Interviewer: What chemical problem does this site pose for a binder?

Designer: The target is the TrmB N-terminal domain-containing protein, a transcription regulator from the TACK group. Its site is mostly helical and largely polar, with acidic and basic side chains mixed among a few nonpolar patches. A binder has to cover those patches while accommodating the charges around them. The structures and binding effects here are all computed, not measured, and may be mistaken.

Interviewer: The target sequence is: MFNNIWRRSKLSLERVIKALERLGLTRIEAEVYVFTAKNGSQTILELCETLNYSKRQVNATLKTLIEEALITKKGNNYHAIPFEKALELLIEREKQEAQFVQERKEELLANWSKEK

The starting minibinder, 85 residues long, is: SQEERNKKVLEIFKRMARRDALDMVVEGASAADLRALADALKREKEEVLTAGPKAPKGAEREHVSKVYDAQIDIVRSYARDLEAQ

Structure prediction before any mutation:
Amino acid sequence: MFNNIWRRSKLSLERVIKALERLGLTRIEAEVYVFTAKNGSQTILELCETLNYSKRQVNATLKTLIEEALITKKGNNYHAIPFEKALELLIEREKQEAQFVQERKEELLANWSKEK
Amino acid sequence: SQEERNKKVLEIFKRMARRDALDMVVEGASAADLRALADALKREKEEVLTAGPKAPKGAEREHVSKVYDAQIDIVRSYARDLEAQ
Repeated sequence: MFNNIWRRSKLSLERVIKALERLGLTRIEAEVYVFTAKNGSQTILELCETLNYSKRQVNATLKTLIEEALITKKGNNYHAIPFEKALELLIEREKQEAQFVQERKEELLANWSKEK
Repeated sequence: SQEERNKKVLEIFKRMARRDALDMVVEGASAADLRALADALKREKEEVLTAGPKAPKGAEREHVSKVYDAQIDIVRSYARDLEAQ
């Protein structure tokens, strides 16, 4: 019953989930973030039951989202940063990574032309 | 500045290591698999730093070492979390 409600909500949010994937999140990261941002603070157990992932998968995903500053932990509860802030952070991150590759492009092309 | 570029490089490689570790855990890798990856990174670090005349020196050496150590620490942190479960 509860999983059916989330599945309906996830289908209506599928465009948002896909946009976050395009900004560099894995599918499970995007689902965990969006669910938490939409529904308020969550425990690991609530995430496992609702999203149908194992505890090891949810634990590792939350660890990554915390390191990337998209989720914060307070005790046993996890809180998503506001969606607008998450978008701003992820868009800026992708710009910086593209710029990093751009700055190395000339170096890579020069090394390719030198070959050995 | 070079320090700003070095910080961006560090964050990029840390993110890559987190992504790789997360993907491994989600796909069912064991803590031993993650520790094997960390050990491989440590061997690669040692090979790069001991590459004779081509080895990085001075500030470049410190930066290369820092980037490898950060990746190793990240991978090991995911392994430790699995071992604690």

How does it sit on the target?

Designer: The binder's first helix runs from the target's Phe100 and Glu97, past Glu68, to Ala60 and Arg56. Its third helix lies against the target's Lys63 and Thr64.

Interviewer: The first design changes the binder's Arg19 to Asn. Arg19 hydrogen-bonds to the backbone of the target's Gly24 and rests against Thr26. Does the edit make a better binder?

Designer: No, a far worse one in the prediction. Asn19 only grazes the target's Gly24, Glu29 and Glu68. It is probably too short to reach the backbone as arginine does, and it has no charge to offer the nearby acids. Arg19 stays.

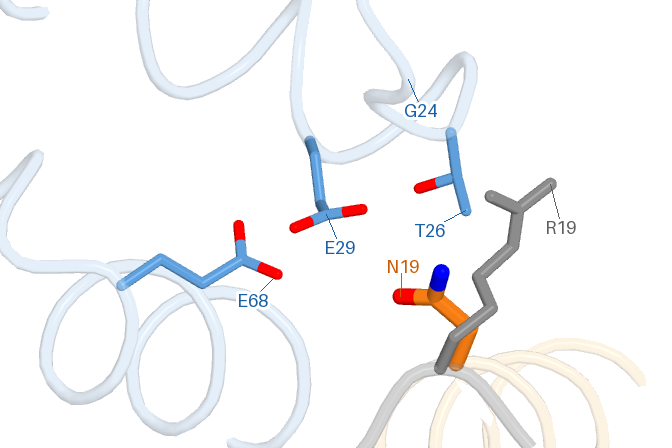
Arg19 to Asn, with the old side chain in gray, the new one in orange and the target's Gly24, Thr26, Glu29 and Glu68 in blue. These views use one predicted model apiece and draw its polar contacts as dashes; a bond that most other predictions lack is treated as absent in the text.

Interviewer: Take Ala29 to Ser, in a binder loop whose backbone hydrogen-bonds to the target's Arg56. How does it rank against the starting design?

Designer: About level in predicted binding. Ser29 makes the same bond, which presumably needs no help from the side chain. The starting design remains the best design so far.

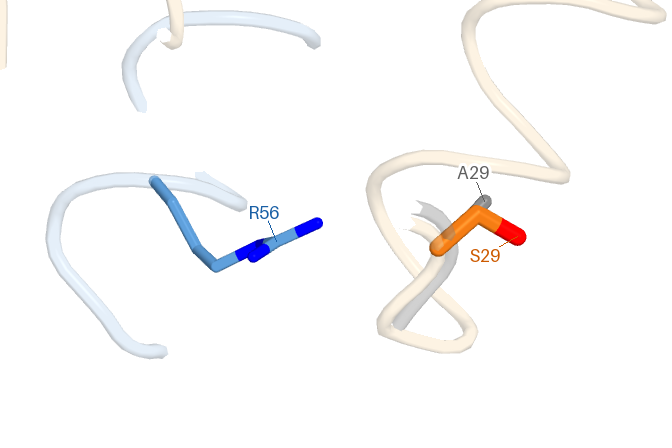
Ala29 to Ser, beside the target's Arg56.

Interviewer: Now Arg5 to Lys with Val26 to Ala. Arg5 brushes the target's Glu103, while Val26 touches Ile28 and makes a backbone hydrogen bond to Gln57. Does the pair hurt or help?

Designer: It hurts predicted binding badly, and neither edit is kept. The binder can no longer be placed reliably, so there are no new contacts to read. I suspect that alanine leaves the target's Ile28 uncovered, but this design cannot separate the edits.

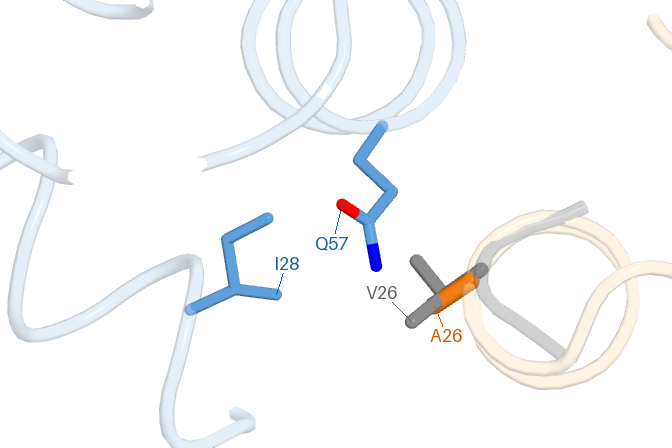
Val26 to Ala, with the target's Ile28 and Gln57.

Interviewer: What about Val9 to Thr together with Ala29 to Ser? Val9 lies against the target's Phe100, and Ala29 has that backbone bond to Arg56. Is this a better binder?

Designer: Yes, it is predicted to be, and both edits enter the best design so far. Thr9 still meets Phe100, and Ser29 still bonds to Arg56. Since Ser29 alone changes little, the gain probably comes from Thr9 or the combination. Threonine keeps valine's branched shape and adds a hydroxyl, but the contacts don't explain the improvement.

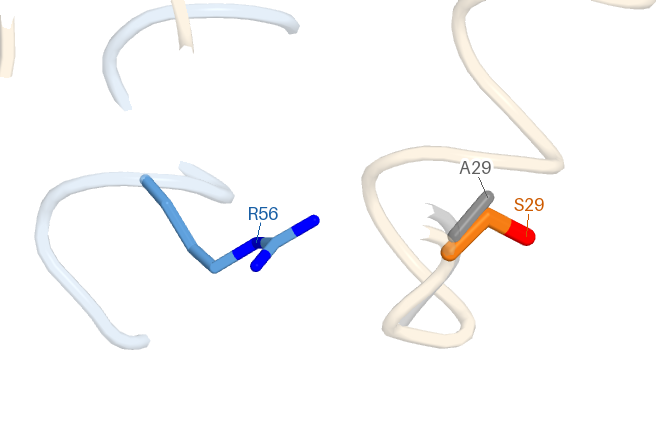
Ala29 to Ser, shown with the target's Arg56.

Interviewer: Next come Leu22 to Phe and Asp81 to Tyr. Leu22 nestles among the target's Glu29, Ala60, Thr61 and Thr64, and Asp81 forms a salt bridge with Lys63. Where does this design rank?

Designer: Far below the best design so far in the prediction, with no dependable binding arrangement. Phenylalanine may crowd the space leucine fills, and tyrosine gives up the charge that pairs with the target's lysine. Either could be responsible, and both are dropped.

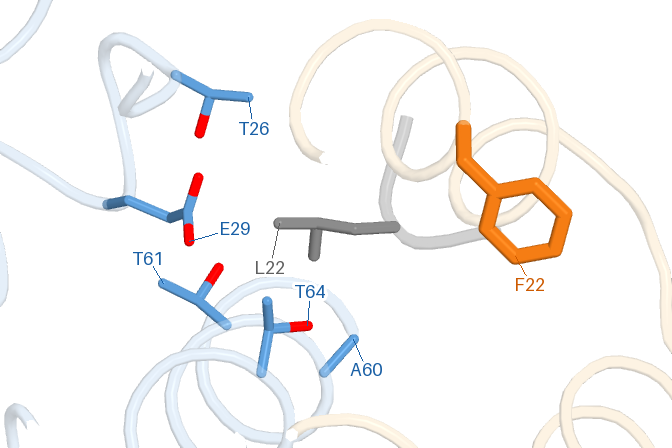
Leu22 to Phe, overlaid on the earlier design's pose, with the target's Thr26, Glu29, Ala60, Thr61 and Thr64.

Interviewer: Arg18 on the binder's first helix leans on the target's Glu67. Does Arg18 to Gln hurt or help?

Designer: It hurts the expected binding, so arginine stays. Gln18 still touches Glu67, but it is neutral. The likely cost is the loss of a positive charge beside the target's Glu67 and Glu68, the latter being Arg18's salt-bridge partner in the starting design.

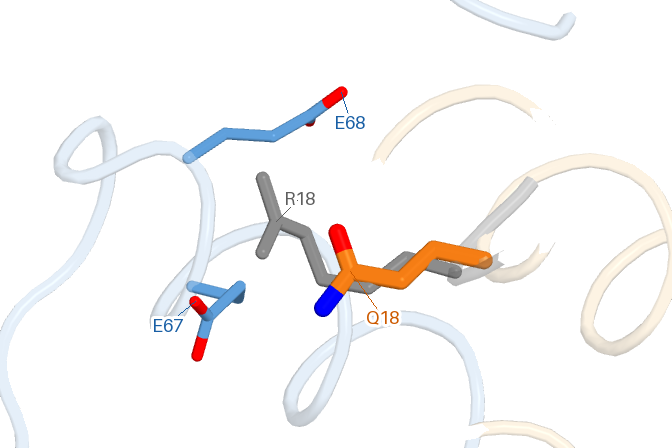
Arg18 to Gln, near the target's Glu67 and Glu68.

Interviewer: Consider Val25 to Met with Tyr78 to Phe. Val25 contacts the target's Arg56 and Ala60, with a backbone bond to Arg56. Tyr78 covers Ala60 and Lys63 and hydrogen-bonds to Thr64. Does binding improve?

Designer: No, it is predicted to be much worse, and the binder's position becomes uncertain. Phenylalanine lacks the hydroxyl that bonds to Thr64, and methionine may be too long for valine's place. I can't apportion the loss, and neither edit carries forward.

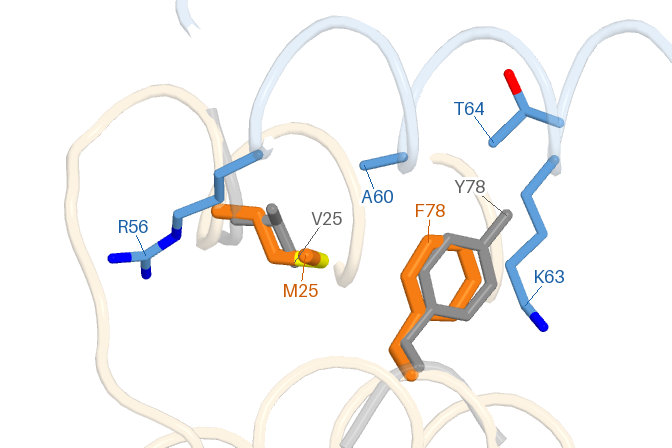
Tyr78 to Phe and Val25 to Met, with the target's Arg56, Ala60, Lys63 and Thr64.

Interviewer: How does Arg5 to Lys rank on its own, given arginine's faint contact with the target's Glu103?

Designer: Level with the best design so far, as computed, and it isn't adopted. Lys5 has the same charge and the same glancing contact. That points to Val26 to Ala as the likely trouble in the earlier pair, although the binder has changed a little since then.

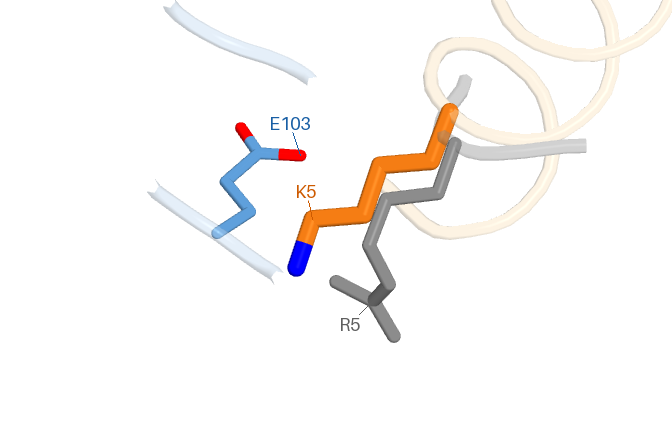
Arg5 to Lys, near the target's Glu103.

Interviewer: The binder's Met16, on the first helix, has no lasting contact with the target. Does Met16 to Arg hurt or help?

Designer: It helps predicted binding, and this becomes the best design so far. Arg16 forms a salt bridge with the target's Glu97, which the binder's Arg15 also engages. A long, positive side chain seems to bring an idle position within reach of that acid.

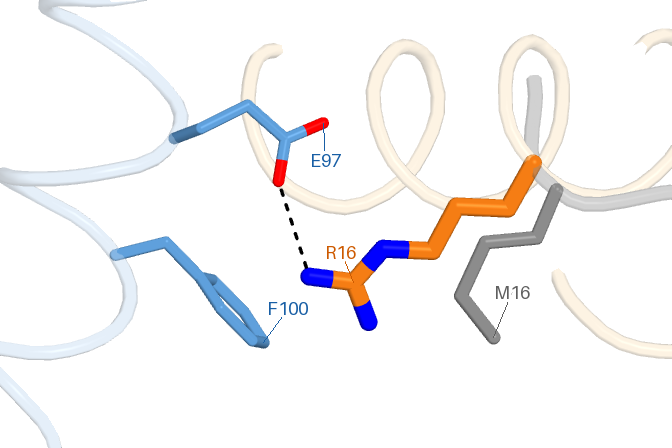
Met16 to Arg, with the target's Glu97 and Phe100.

Interviewer: Now Glu27 to Asn and Gln85 to Trp. Glu27 makes no consistent contact, and Gln85, at the binder's C-terminus, just skims the target's Arg56 and Asn59. Do they make a better binder?

Designer: Yes, according to the prediction, and both join the best design so far. Asn27 remains unengaged, while Trp85 lies across the target's Asn59, Ala60 and Lys63. The binder's Tyr78 meanwhile loses touch with Ala60. The broad ring plausibly buries more surface, but removing the charge at position 27 could also contribute.

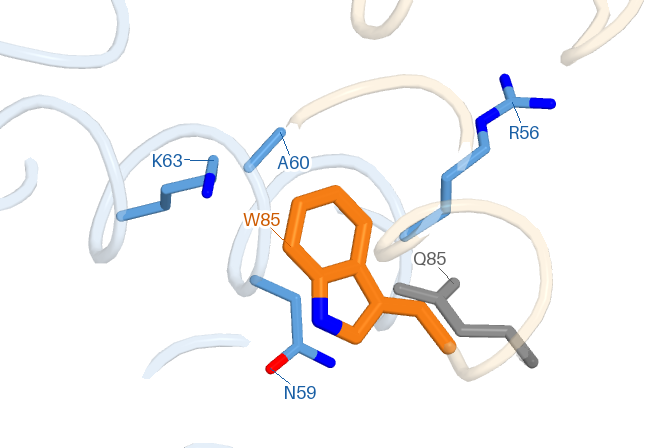
Gln85 to Trp, with the target's Arg56, Asn59, Ala60 and Lys63.

Interviewer: Take Arg18 to Lys with Arg19 to Thr. Arg18 touches the target's Glu67 and pairs with Glu68, while Arg19 reaches Thr26 and the Gly24 backbone. How does this rank?

Designer: Far lower in predicted binding, with no trustworthy placement on the target, so both arginines remain. Threonine, like asparagine earlier, is probably too short at position 19. Lysine preserves the charge at position 18, but this pair can't tell us whether that is enough.

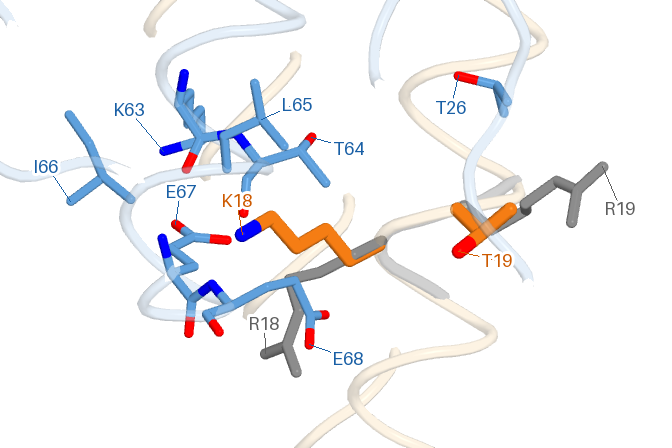
Arg18 to Lys and Arg19 to Thr, overlaid on the earlier design's pose, with the target's Thr26 and Lys63 through Glu68.

Interviewer: Ser77, on the binder's third helix, hydrogen-bonds to the target's Lys63. Does Ser77 to Arg hurt or help?

Designer: It hurts in the prediction, and serine is retained. Arg77 puts a positive charge close to Lys63, probably trading a hydrogen bond for repulsion. The binder's Val26 also loses contact with the target's Ile28, which suggests a wider shift.

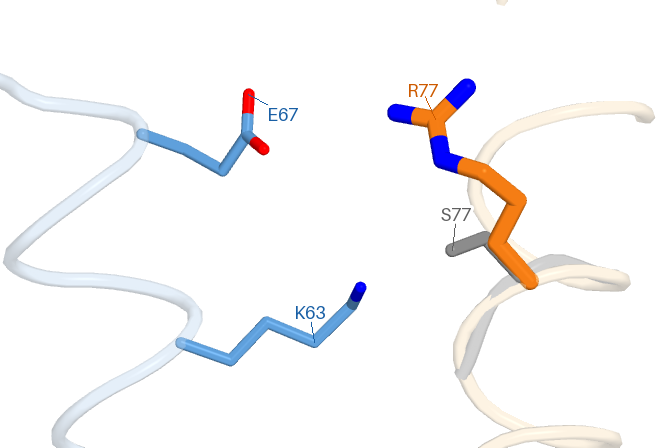
Ser77 to Arg, with the target's Lys63 and Glu67.

Interviewer: What about Leu22 to Trp with Asp81 to Ala? Leu22 still sits among the target's Glu29, Ala60, Thr61 and Thr64, and Asp81 still pairs with Lys63. Is the binder better?

Designer: No, the computed binding is far worse, and no convincing complex emerges. Tryptophan may be too bulky for that hollow, and alanine cannot make the salt bridge. The two effects are confounded again, and both edits are left behind.

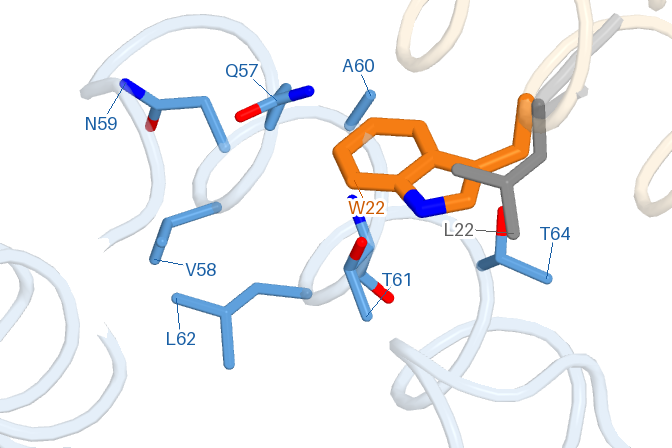
Leu22 to Trp, overlaid on the earlier design's pose, with the target's Gln57 through Leu62 and Thr64.

Interviewer: Then how does Asp81 to Met rank by itself, replacing that partner of the target's Lys63?

Designer: Far below the best design so far in predicted binding, so aspartate stays. Met81 touches the target's Ala60 instead. The binder also loses Ser77's bond to Lys63, Trp85's contact with Ala60 and Phe13's contact with Phe100. The salt bridge appears to steady much of the interface. Losing it could account for both earlier pairs that changed Asp81, so they say little about Leu22.

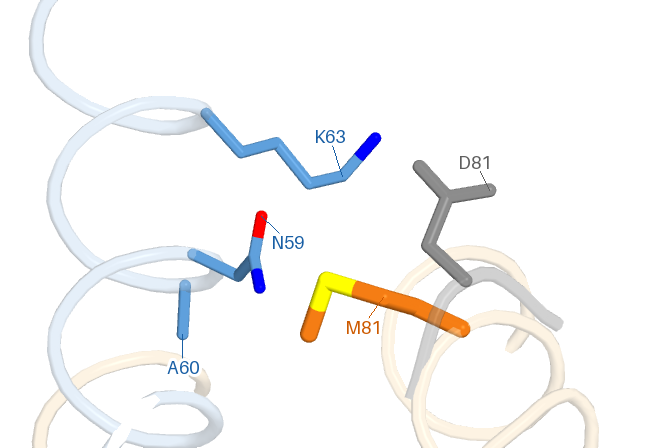
Asp81 to Met, with the target's Asn59, Ala60 and Lys63.

Interviewer: Now Arg18 to Thr with Leu22 to Ile. The old residues meet the target's Glu67 and Glu68, and the hollow by Ala60, respectively. Do these edits hurt or help?

Designer: They are predicted to hurt greatly, and neither is kept. Thr18 touches the target's Thr64 instead of the glutamates. Ile22 keeps Ala60 and Thr64 but misses Glu29 and Thr61. Elsewhere, the binder's Arg15 comes away from Glu68, Arg19 from Thr26 and Val26 from Ile28. The lost charge and isoleucine's different branching may both matter.

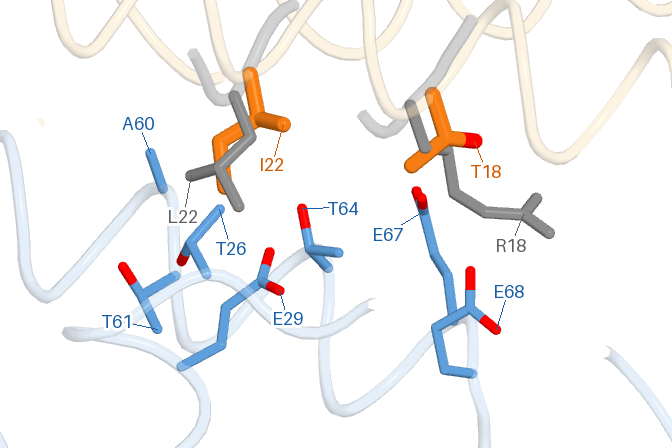
Leu22 to Ile and Arg18 to Thr, with the target's Thr26, Glu29, Ala60, Thr61, Thr64, Glu67 and Glu68.

Interviewer: Consider Lys8 to Arg with Arg16 to Glu. Lys8 hardly reaches the target's Gln99, while Arg16 has its salt bridge to Glu97. Does this make a better binder?

Designer: No, it is about the same in the prediction, and the pair isn't adopted. Arg8 hydrogen-bonds to the target's Gln96, lies along Gln99 and Phe100, and forms a salt bridge with Glu103. Glu16 has no stable partner. A gain at position 8 may cancel a loss at position 16, though neither edit appears alone.

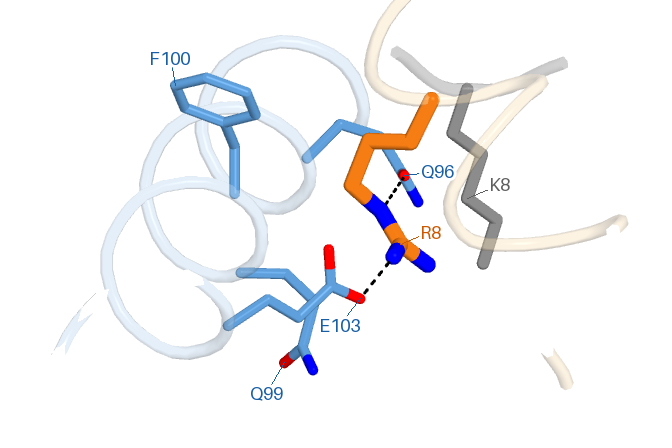
Lys8 to Arg, with the target's Gln96, Gln99, Phe100 and Glu103.

Interviewer: Which design is best overall?

Designer: The one carrying Val9 to Thr, Met16 to Arg, Glu27 to Asn, Ala29 to Ser and Gln85 to Trp. It is predicted to bind far better than the starting design, with a confidently modelled interface.

Its sequence is: SQEERNKKTLEIFKRRARRDALDMVVNGSSAADLRALADALKREKEEVLTAGPKAPKGAEREHVSKVYDAQIDIVRSYARDLEAW

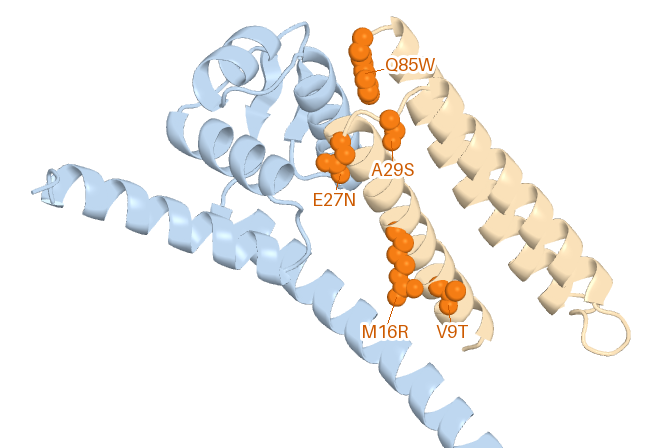
The final complex, with the target in pale blue, the binder in pale orange and the side chains that differ from the start as orange spheres.

Interviewer: So what does this target want from a binder?

Designer: The predictions favor long, positive side chains along the binder's first helix: Arg15 and Arg16 for the target's Glu97, Arg18 for Glu68, and Arg19 for the Gly24 backbone. Around the target's Lys63, they favor an acid at binder position 81 and a small hydrogen-bonding residue at 77.

The nonpolar contacts come from the binder's Thr9, Ile12 and Phe13 on Phe100, Val26 on Ile28, and Leu22, Val25 and Trp85 around Ala60, with Tyr78 bonding to Thr64 nearby. The preferences there are less certain, because these positions change only in pairs or not at all.

The predictions argue against short, neutral replacements for the binder's Arg18 or Arg19, a positive charge at 77, removing the acid at 81, and probably shrinking Val26.